# Designing a minibinder against Macrococcus RpoE

The target is the ECF RNA polymerase sigma factor RpoE from Macrococcus.

Target sequence: MNDFDASIIRKIKHRNEHGIELLLKRYGGLIKSIAKHNLYLYETHIEECINDVLIAIWNNIDSYNPEKSSFKNWIGVITKYHAIDTLRKHSRYTYNQLDSAKNEGIKDKYEMYIDELWQELIEPLSSDDKEIMTRIFIEGYSPDEVAHSMNKNTSNIYNRISRAKEKIRKLKGDSL

Starting binder: MTIKQEFEEAFKKLEKVQKKIKEARKKKDPESDEEEEKLKKELVEVLENIDNIHDKISSIIFD

Computed backbone of the complex, before any changes:
């Protein structure tokens, strides 16, 4: 654990509100990124999620165990949990309204969100690797079909998929 | 099943449940009221599956 994280944790454990200011300086971008990623269609609720995360960190800091996970990872898990909870809460209000109304435009909004999420995820990849990943995982083509269309063997396609996943994992972090 | 296939299947289920709810409302008897409440619970489950598609995108990479 680095000295900056230790200072943030110590200040929050001693209920020093300056610890939250330091937390936001160092991890505010991470928190906002995870919240935005999960709440794209509920943009007005992103700030609610961020506030819930800060409250949860404040209230549960004594439960943080550096032997189990890094502070960054612990913050990420809390943020993802609250983003999903916020999503489900507001989706349920939408459901109650939809039982008496048409779901006009909701499919298009989810399609746009799914596309943007996928494009952000594969952003570090070459154009060819983006096409390979999209054809296989989004559009449902087999590795054989992709290999033939690109004049490559199927083994090459599998190898490129594996390397592409590894590159994304290293640059974007792991699943929470 | 691909993300596109899951998305299309989930919205097909949504349309079917909404049609059943509209039909139950037309009858206006106690038996159809109970059916409508059961269908509303099914609607919630279908929409929760749609909302969880973003987690499935992440699982492509982190499986």
């Amino acid at each position: 654990m680095n000295d900056f994280d230790a200072s943030i944790i110590r200040k929050i454990k001693h209920r020093n509100e300056h610890g939250i200011e330091l937390l936001l300086k160092r991890y505010g971008g991470l928190i906002k990124s995870i919240a935005k990623h999960n709440l794209y269609l509920y943009e007005t609720h992103i700030e609610e999620c961020i506030n819930d995360v800060l409250i949860a960190i404040w209230n549960n800091i004594d439960s943080y165990n550096p032997e189990k996970s890094s502070f960054k990872n612990w913050i990420g898990v809390i943020t993802k949990y609250h983003a999903i909870d916020t999503l489900r809460k507001h989706s349920r209000y939408t459901y109650n309204q939809l039982d008496s109304a048409k779901n006009e435009g909701i499919k298009d909004k989810y399609e746009m969100y799914i596309d943007e999420l996928w494009q952000e995820l594969i952003e570090p990849l070459s154009s060819d690797d983006k096409e390979i990943m999209t054809r296989i995982f989004i559009e449902g083509y087999s590795p054989d079909e992709v290999a033939h269309s690109m004049n490559k063997n199927t083994s090459n396609i599998y190898n490129r998929i594996s390397r592409a996943k590894e590159k994304i994992r290293k640059l974007k972090g792991d699943s929470l | 099943m691909t993300i596109k296939q899951e998305f299309e299947e989930a919205f097909k289920k949504l349309e079917k449940v909404q049609k059943k709810i509209k039909e139950a409302r037309k009858k206006k008897d106690p038996e159809s009221d109970e059916e409508e409440e059961k269908l509303k619970k099914e609607l919630v489950e279908v929409l929760e599956n749609i909302d969880n598609i973003h987690d499935k995108i992440s699982s492509i990479i982190f499986d």

All structures and outcomes here come from a computational model and have not been checked by experiment.

## The binder's two helices

Q: The starting binder has no reliable placement on the target, so its contacts are unknown. What do K4W, F11E and K22E do in helix 1?

A: Predicted binding is weaker, and the start remains the working design. The mutant cannot be placed reliably either, so no contacts explain the result.

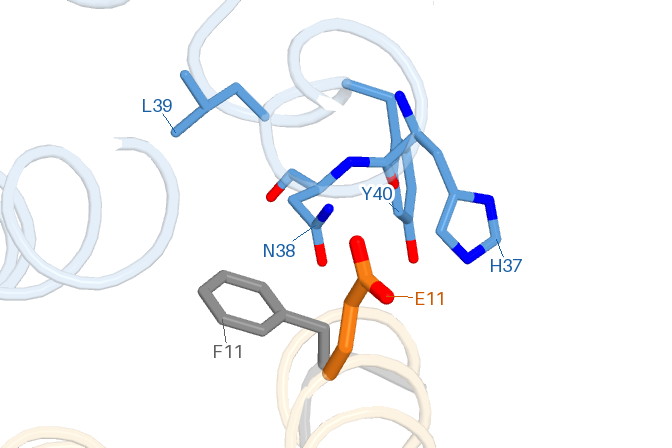
F11E near target H37, N38, L39 and Y40, with the old binder overlaid on the new pose, the old side chain gray, the new one orange and target residues blue. Only one of the repeated predictions is pictured each time, with dashes for its possible hydrogen bonds; the discussion ignores those that don't recur across predictions.

Q: What about L47Q alone, at a helix 2 position whose contacts are also unknown?

A: Predicted binding is stronger, and this mutant becomes the working design. Q47 hydrogen bonds to the backbone of target S91 and rests against S91, Y95 and L98. Its amide offers a directional bond that leucine's side chain cannot, which may help settle the binder in place.

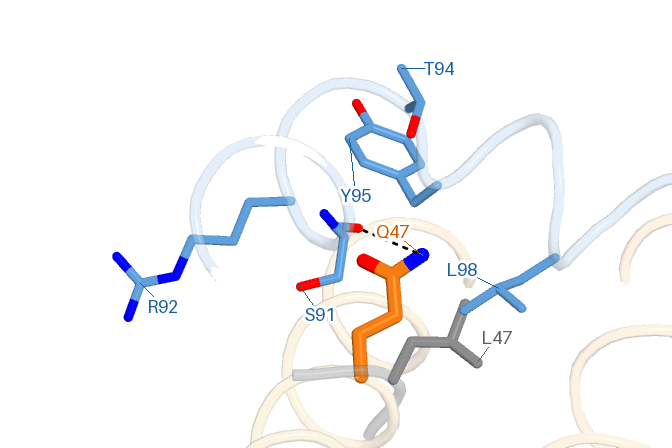
L47Q beside target S91, R92, Y95 and L98.

## The binder's N-terminus and helix 2

Q: Binder T2 lies against target G140, V44 against Y95, and S58 grazes K80. What follows from T2G, V44D and S58Y?

A: Predicted binding becomes much stronger, and all three are kept. G2 skims target residues F137 to G140, D44 forms a salt bridge with R92, and Y58 meets L117, L121 and L176. Binder I3 also gains a backbone hydrogen bond with target I138. A flexible terminus, a charge pair and a larger nonpolar contact could each help, but their shares cannot be separated.

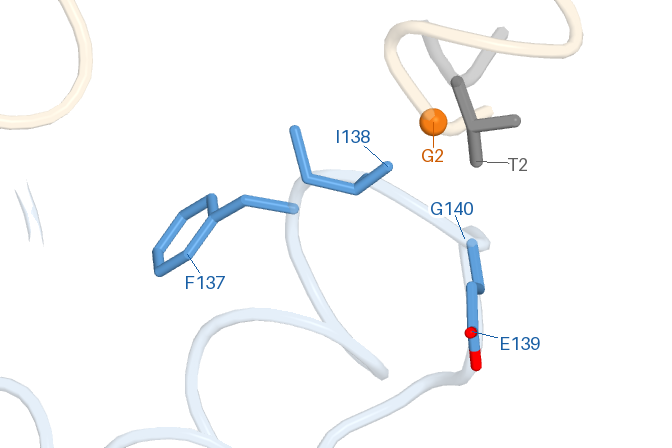
T2G beside target F137, I138, E139 and G140.

Q: Binder I3 touches target I138 and bonds backbone to backbone with F137 and I138. Does I3L matter?

A: Predicted binding is essentially unchanged, and I3 stays. Leucine makes the same contacts, probably because it is similarly nonpolar and the hydrogen bonds use only the main chain.

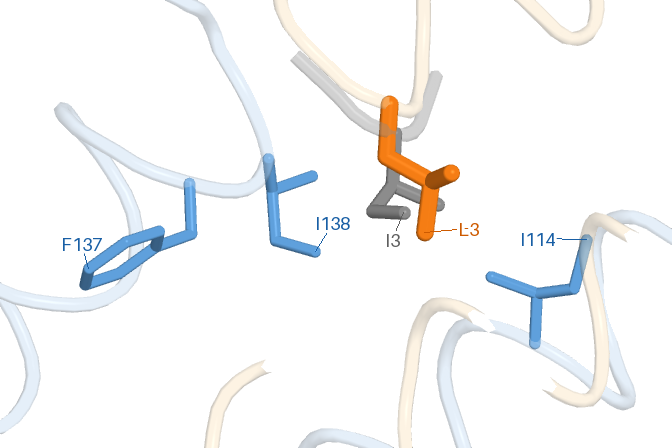
I3L with target I114, F137 and I138.

## The helix 1 face around position 11

Q: Binder F11 contacts target Y95 and K107, K22 touches L98 and bonds to its backbone, and I57 meets I114 and L117. How do F11V, K22R and I57V fare?

A: The mutant is set aside, with weaker predicted binding. R22 preserves the lysine's contacts, but V11 no longer reaches target Y95, and V57 trades I114 for W118. The salt bridge from binder E8 to target K107 also goes. The two valines may leave the interface underfilled.

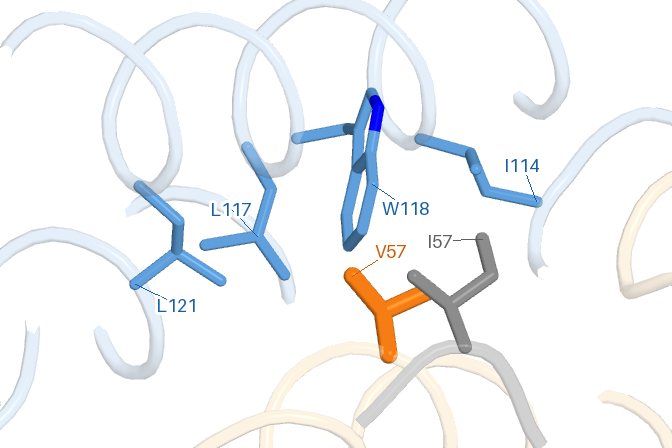
I57V among target I114, L117, W118 and L121.

Q: Binder F7 lies across target K107, Y110, E111 and I114, with F11 at Y95 and K107, and K22 at L98. What happens with F7N, F11Q and K22L?

A: Predicted binding weakens, so the working design stands. N7 retains only target I114, Q11 moves to Y110, and L22 touches S100, with no bond to L98. Replacing both rings with amides probably sacrifices nonpolar coverage.

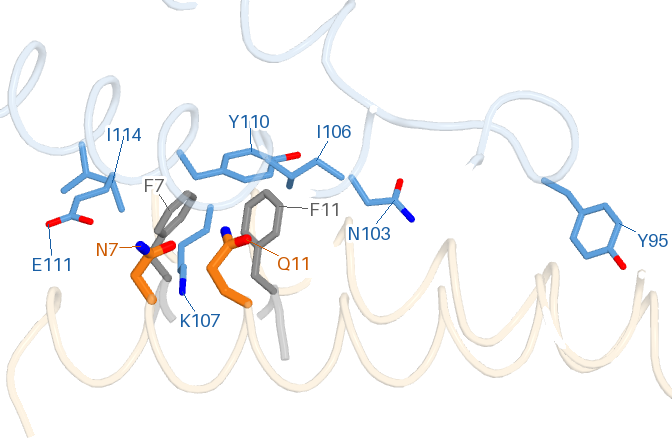
F7N and F11Q amid target Y95, K107, Y110, E111 and I114.

Q: Binder F11 sits against target Y95 and K107, R25 brushes L98, and H54 touches and hydrogen bonds to Y113. What comes of F11K, R25W and H54A?

A: They give weaker predicted binding and are dropped. The binder shifts, with K11 forming a salt bridge to target E111 and W25 bonding to D99. A54 still touches Y113 but lacks the hydrogen bond. The new polar links apparently do not repay what the phenylalanine and histidine provided.

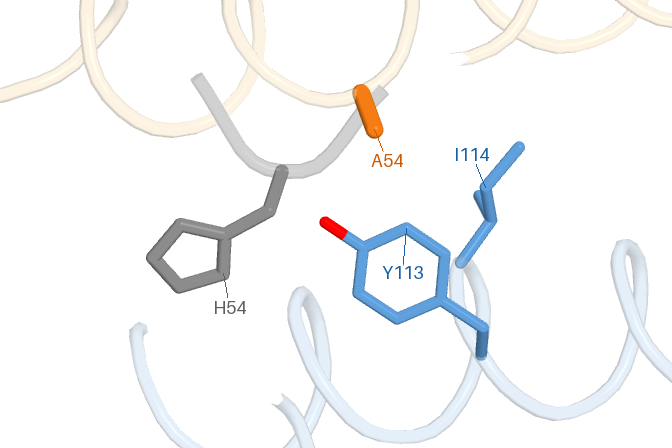
H54A near target Y113 and I114, with the old binder overlaid on the new pose.

Q: Binder F7 spans target K107, Y110, E111 and I114, E15 sits near the like-charged E104, and I60 touches W118 and F137 while bonding through its backbone to K165. What do F7L, E15T and I60V bring?

A: Stronger predicted binding makes this the new working design. L7 keeps the ring's partners except I114, and V60 keeps F137 and K165. T15 touches target S100 and hydrogen bonds to N103, which binder F11 and L14 now also reach. Exchanging a repulsion for a hydrogen bond is a plausible reason, though E15T is not tested alone.

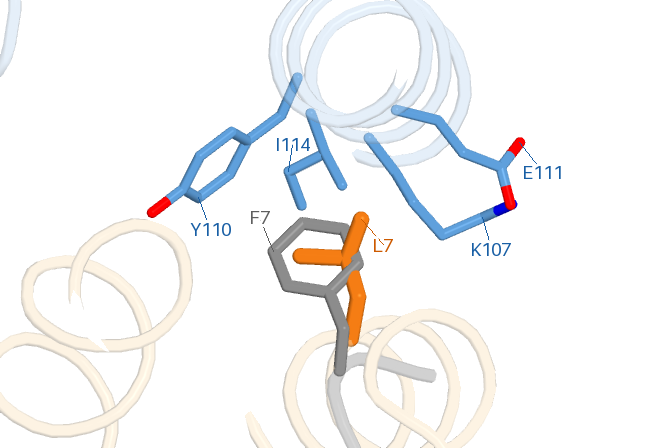
F7L with target K107, Y110, E111 and I114.

Q: Binder L7 touches target K107, Y110 and E111, F11 touches Y95, N103, I106 and K107, and I21 touches L98. How does a mutant with L7A, F11H and I21V compare?

A: Its predicted binding is much weaker, and it is discarded. The binder moves, leaving A7 only grazing target I114. H11 keeps I106 and K107 but loses Y95 and N103, while V21 meets Y95 and D99. Smaller or more polar side chains probably erode the nonpolar stripe that seats helix 1.

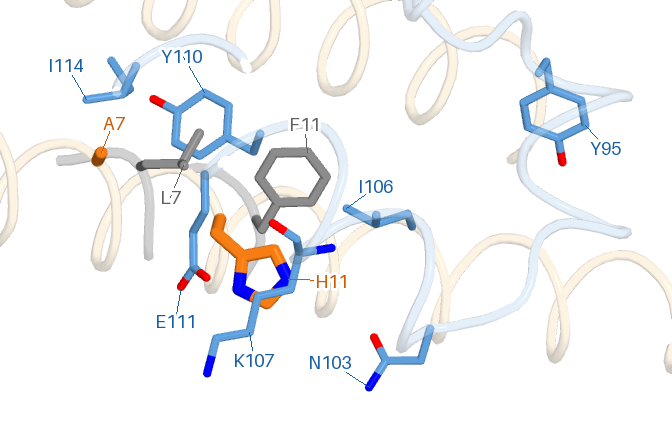
L7A and F11H among target Y95, N103, I106, K107, Y110, E111 and I114.

## Helix 2 and the target around Y95 and L98

Q: Binder K40 has no consistent partner on the target. What is the effect of K40Y?

A: Predicted binding is weaker, so lysine stays. Y40 only skims target L98, while binder D44 loses its salt bridge to R92 and Q47 its hydrogen bond to N96. The ring may disturb these neighbours while adding little itself.

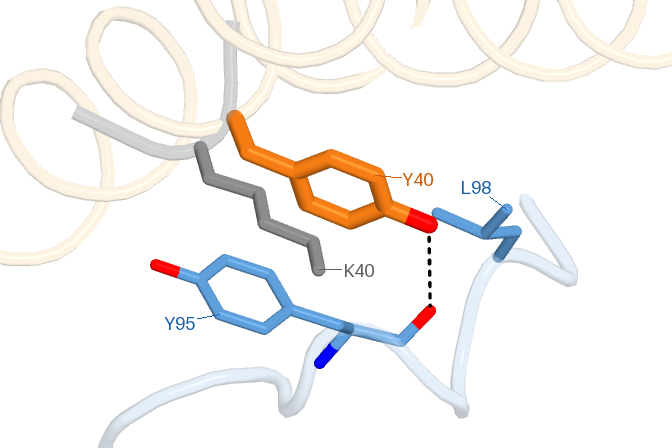
K40Y near target Y95 and L98.

Q: Binder G2 skims target F137 to G140, I50 touches Y95 and Y110, and F62 lies against R169. What results from G2D, I50L and F62N?

A: The pose changes with weaker predicted binding, and nothing is kept. D2 rests on target G140, L50 swaps Y95 for Y93, and N62 has no lasting partner. Binder K4 also loses its side-chain contacts with target E111 and I138. Losing the ring at 62 and loosening the N-terminus may both contribute.

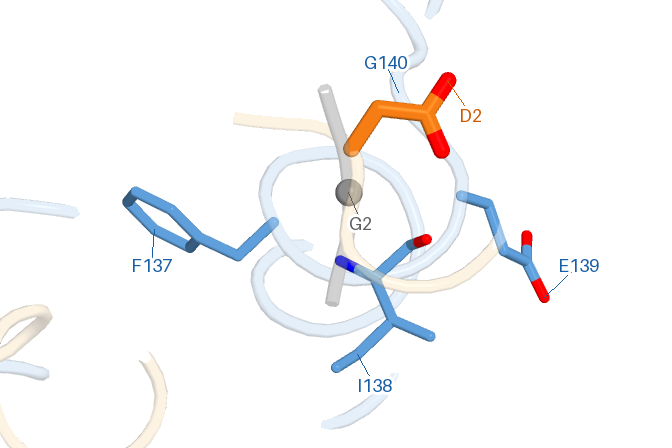
G2D beside target F137, I138, E139 and G140.

Q: Binder T15 and Q18 both hydrogen bond to target N103, and Q18 also bonds to the Y95 backbone. Binder D55 bonds to target H37 and pairs with K80. What do T15H, Q18Y and D55N do?

A: Predicted binding falls sharply, and the working design holds. H15 touches target N103 without bonding, Y18 bonds to D99 instead, and neutral N55 merely grazes L87. Dismantling polar links on both helices is the likely cost.

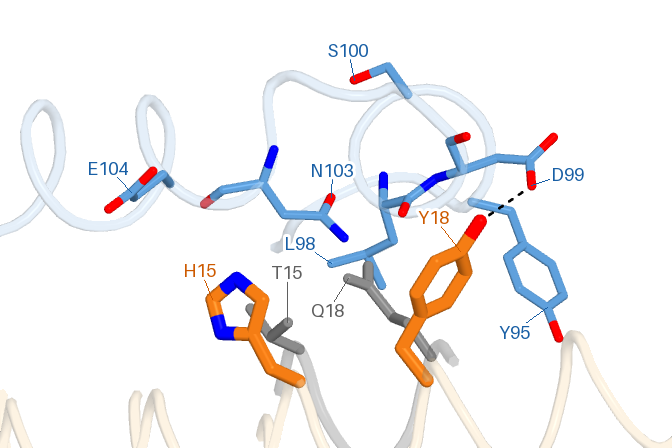
T15H and Q18Y near target Y95, L98, D99, S100 and N103.

Q: Binder K19 lightly touches target S100, R25 brushes L98, and L43 skims Y95, N96 and L98. What about K19E, R25F and L43I?

A: Predicted binding is much weaker, and the mutant is dropped. E19 gains a hydrogen bond to target S100, F25 has no steady partner, and I43 resembles the leucine. Binder Q47 loses its bond to target N96, but the contacts hardly explain so large a decline.

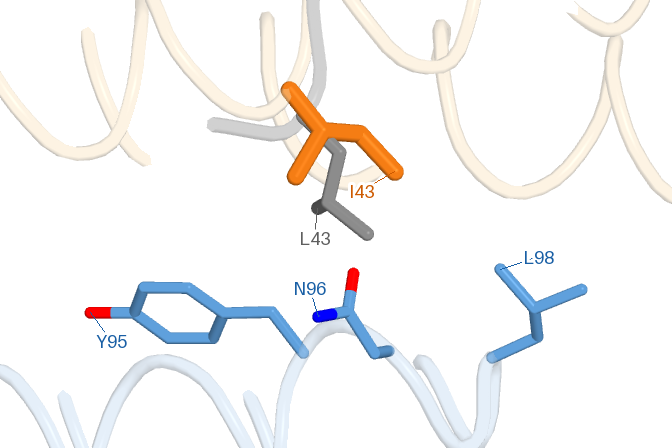
L43I near target Y95, N96 and L98.

Q: Binder Q47 touches target Y95 and bonds to N96, I50 contacts Y95 and Y110, and I57 meets I114, L117 and W118. How do Q47W, I50Q and I57V perform?

A: With much weaker predicted binding, none is carried forward. W47 spreads over target S91, R92, Y95 and Y110 but lacks the N96 bond. Q50 loses Y95, while V57 keeps its partners. Binder D51 and H54 lose hydrogen bonds to target S91 and Y110, respectively, suggesting that the bulky ring or the polar residue at 50 unsettles the middle of helix 2.

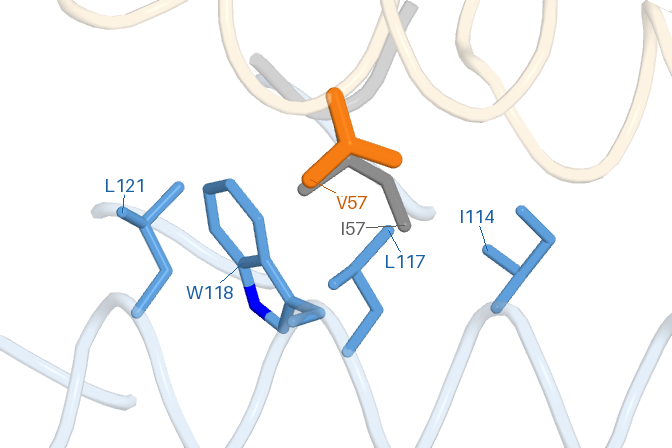
I57V among target I114, L117, W118 and L121.

## The target around F137 and I138

Q: Binder I3 contacts target I114 and I138, L14 contacts Y95 and N103, and I57 contacts I114, L117 and W118. What follows from I3Q, L14F and I57Q?

A: Predicted binding is far weaker, and the mutant is rejected. The model can no longer place it reliably. Glutamines probably suit these nonpolar sites poorly, although crowding by F14 is also possible.

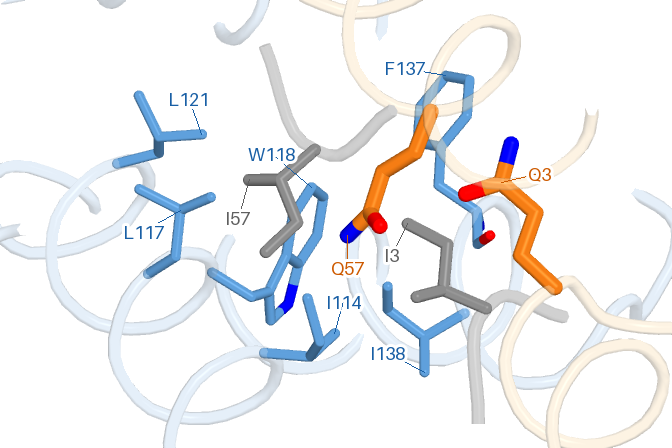
I3Q and I57Q with target I114, L117, W118, F137 and I138.

Q: Binder G2 skims target F137 to G140, K4 touches E111 and I138 and forms a salt bridge with D115, and I50 contacts Y95 and Y110. What happens with G2R, K4L and I50V?

A: Much weaker predicted binding leaves the working design in place. No dependable pose emerges, so any reason is tentative. Leucine offers the target's acids no polar partner, arginine may crowd the loop at G140, and valine supplies less bulk.

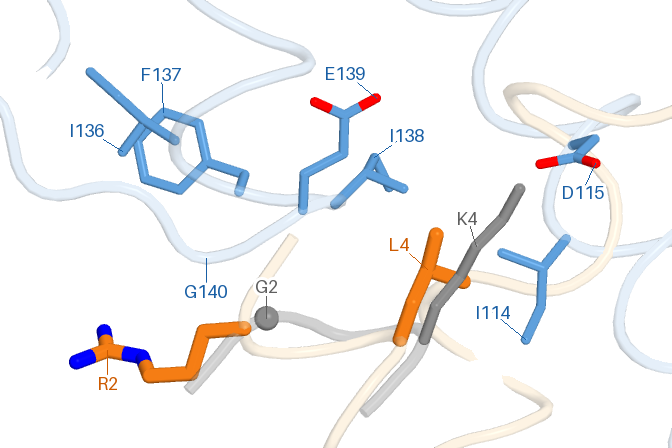
G2R and K4L near target D115 and I136 to G140, with the mutant overlaid on the earlier design's pose.

Q: Binder K4 pairs with target D115, K19 brushes S100, and D51 touches L87 and bonds to S91. What do K4H, K19D and D51L change?

A: Predicted binding stays about level, and the working design is retained. H4 hydrogen bonds to target E111 and D115, D19 bonds to S100, and L51 lies against L87 and R88. Hydrogen bonds may be able to replace the salt bridge, though gains and losses could be cancelling.

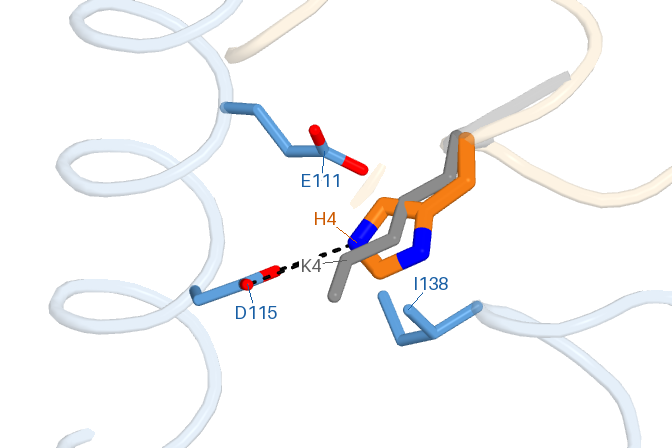
K4H with target E111, D115 and I138.

Q: Binder R25 grazes target L98, E48 forms a salt bridge with R88, and V60 touches F137 and bonds through its backbone to K165. How do R25K, E48I and V60L fare?

A: Predicted binding is weaker, so they are not adopted. L60 keeps the valine's contacts, K25 has no steady partner, and I48 only brushes target R88. Binder K22 also loses target L98. The missing salt bridge and L98 contacts are plausible causes.

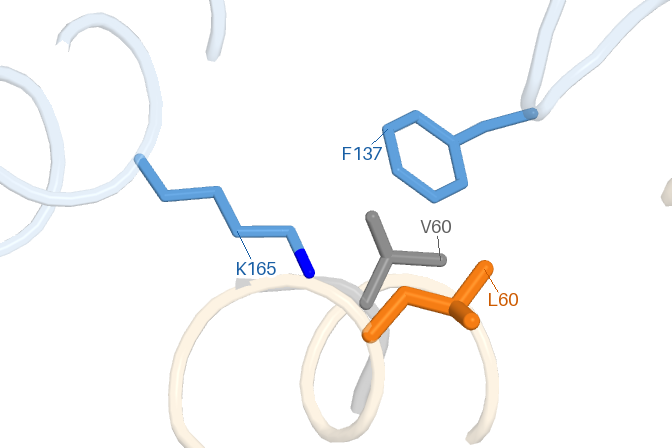
V60L with target F137 and K165.

## The whole interface

The best design carries T2G, F7L, E15T, V44D, L47Q, S58Y and I60V. It has a confidently modelled interface and much stronger predicted binding than the start.

Final binder: MGIKQELEEAFKKLTKVQKKIKEARKKKDPESDEEEEKLKKELDEVQENIDNIHDKIYSVIFD

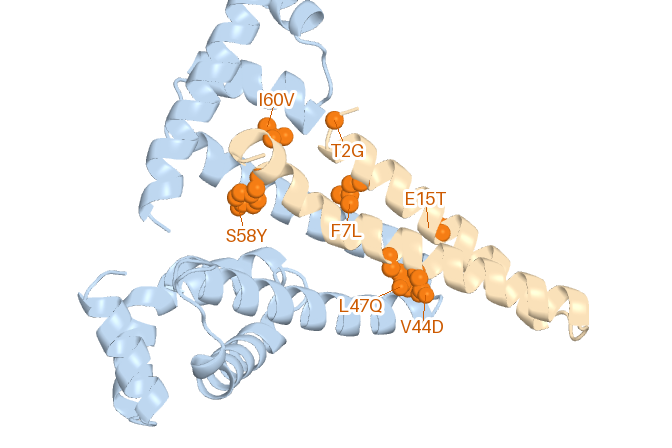
The final complex, with the target pale blue, the binder pale orange and side chains that differ from the start as orange spheres.

The predictions favor nonpolar side chains at binder positions 3, 7, 11, 14, 50, 57, 60 and 61, covering the target from Y95 through Y110 and I114 to L121, F137 and I138. Rings at 58 and 62 meet target L121 and R169. Leucine serves at 3 and 7, whereas every mutant replacing F11, I50 or I57 has weaker predicted binding, though always alongside other substitutions.

Around this core, the model favors polar partners. Binder T15 and Q18 bond to target N103, Q47 to N96, and H54 to N38 and Y110. The binder's acids E8, D44, E48 and D55 pair with target K107, R92, R88 and K80, respectively. At the N-terminus, the favored arrangement is glycine at 2, backbone bonds to target F137 and I138, and lysine or histidine at 4 facing D115.

The predictions argue against shrinking several core side chains at once or making them polar, placing an acid near target E104, and adding aromatic rings at binder positions 18, 25, 40 or 47. Of these warnings, only the one for position 40 rests on a substitution tested alone.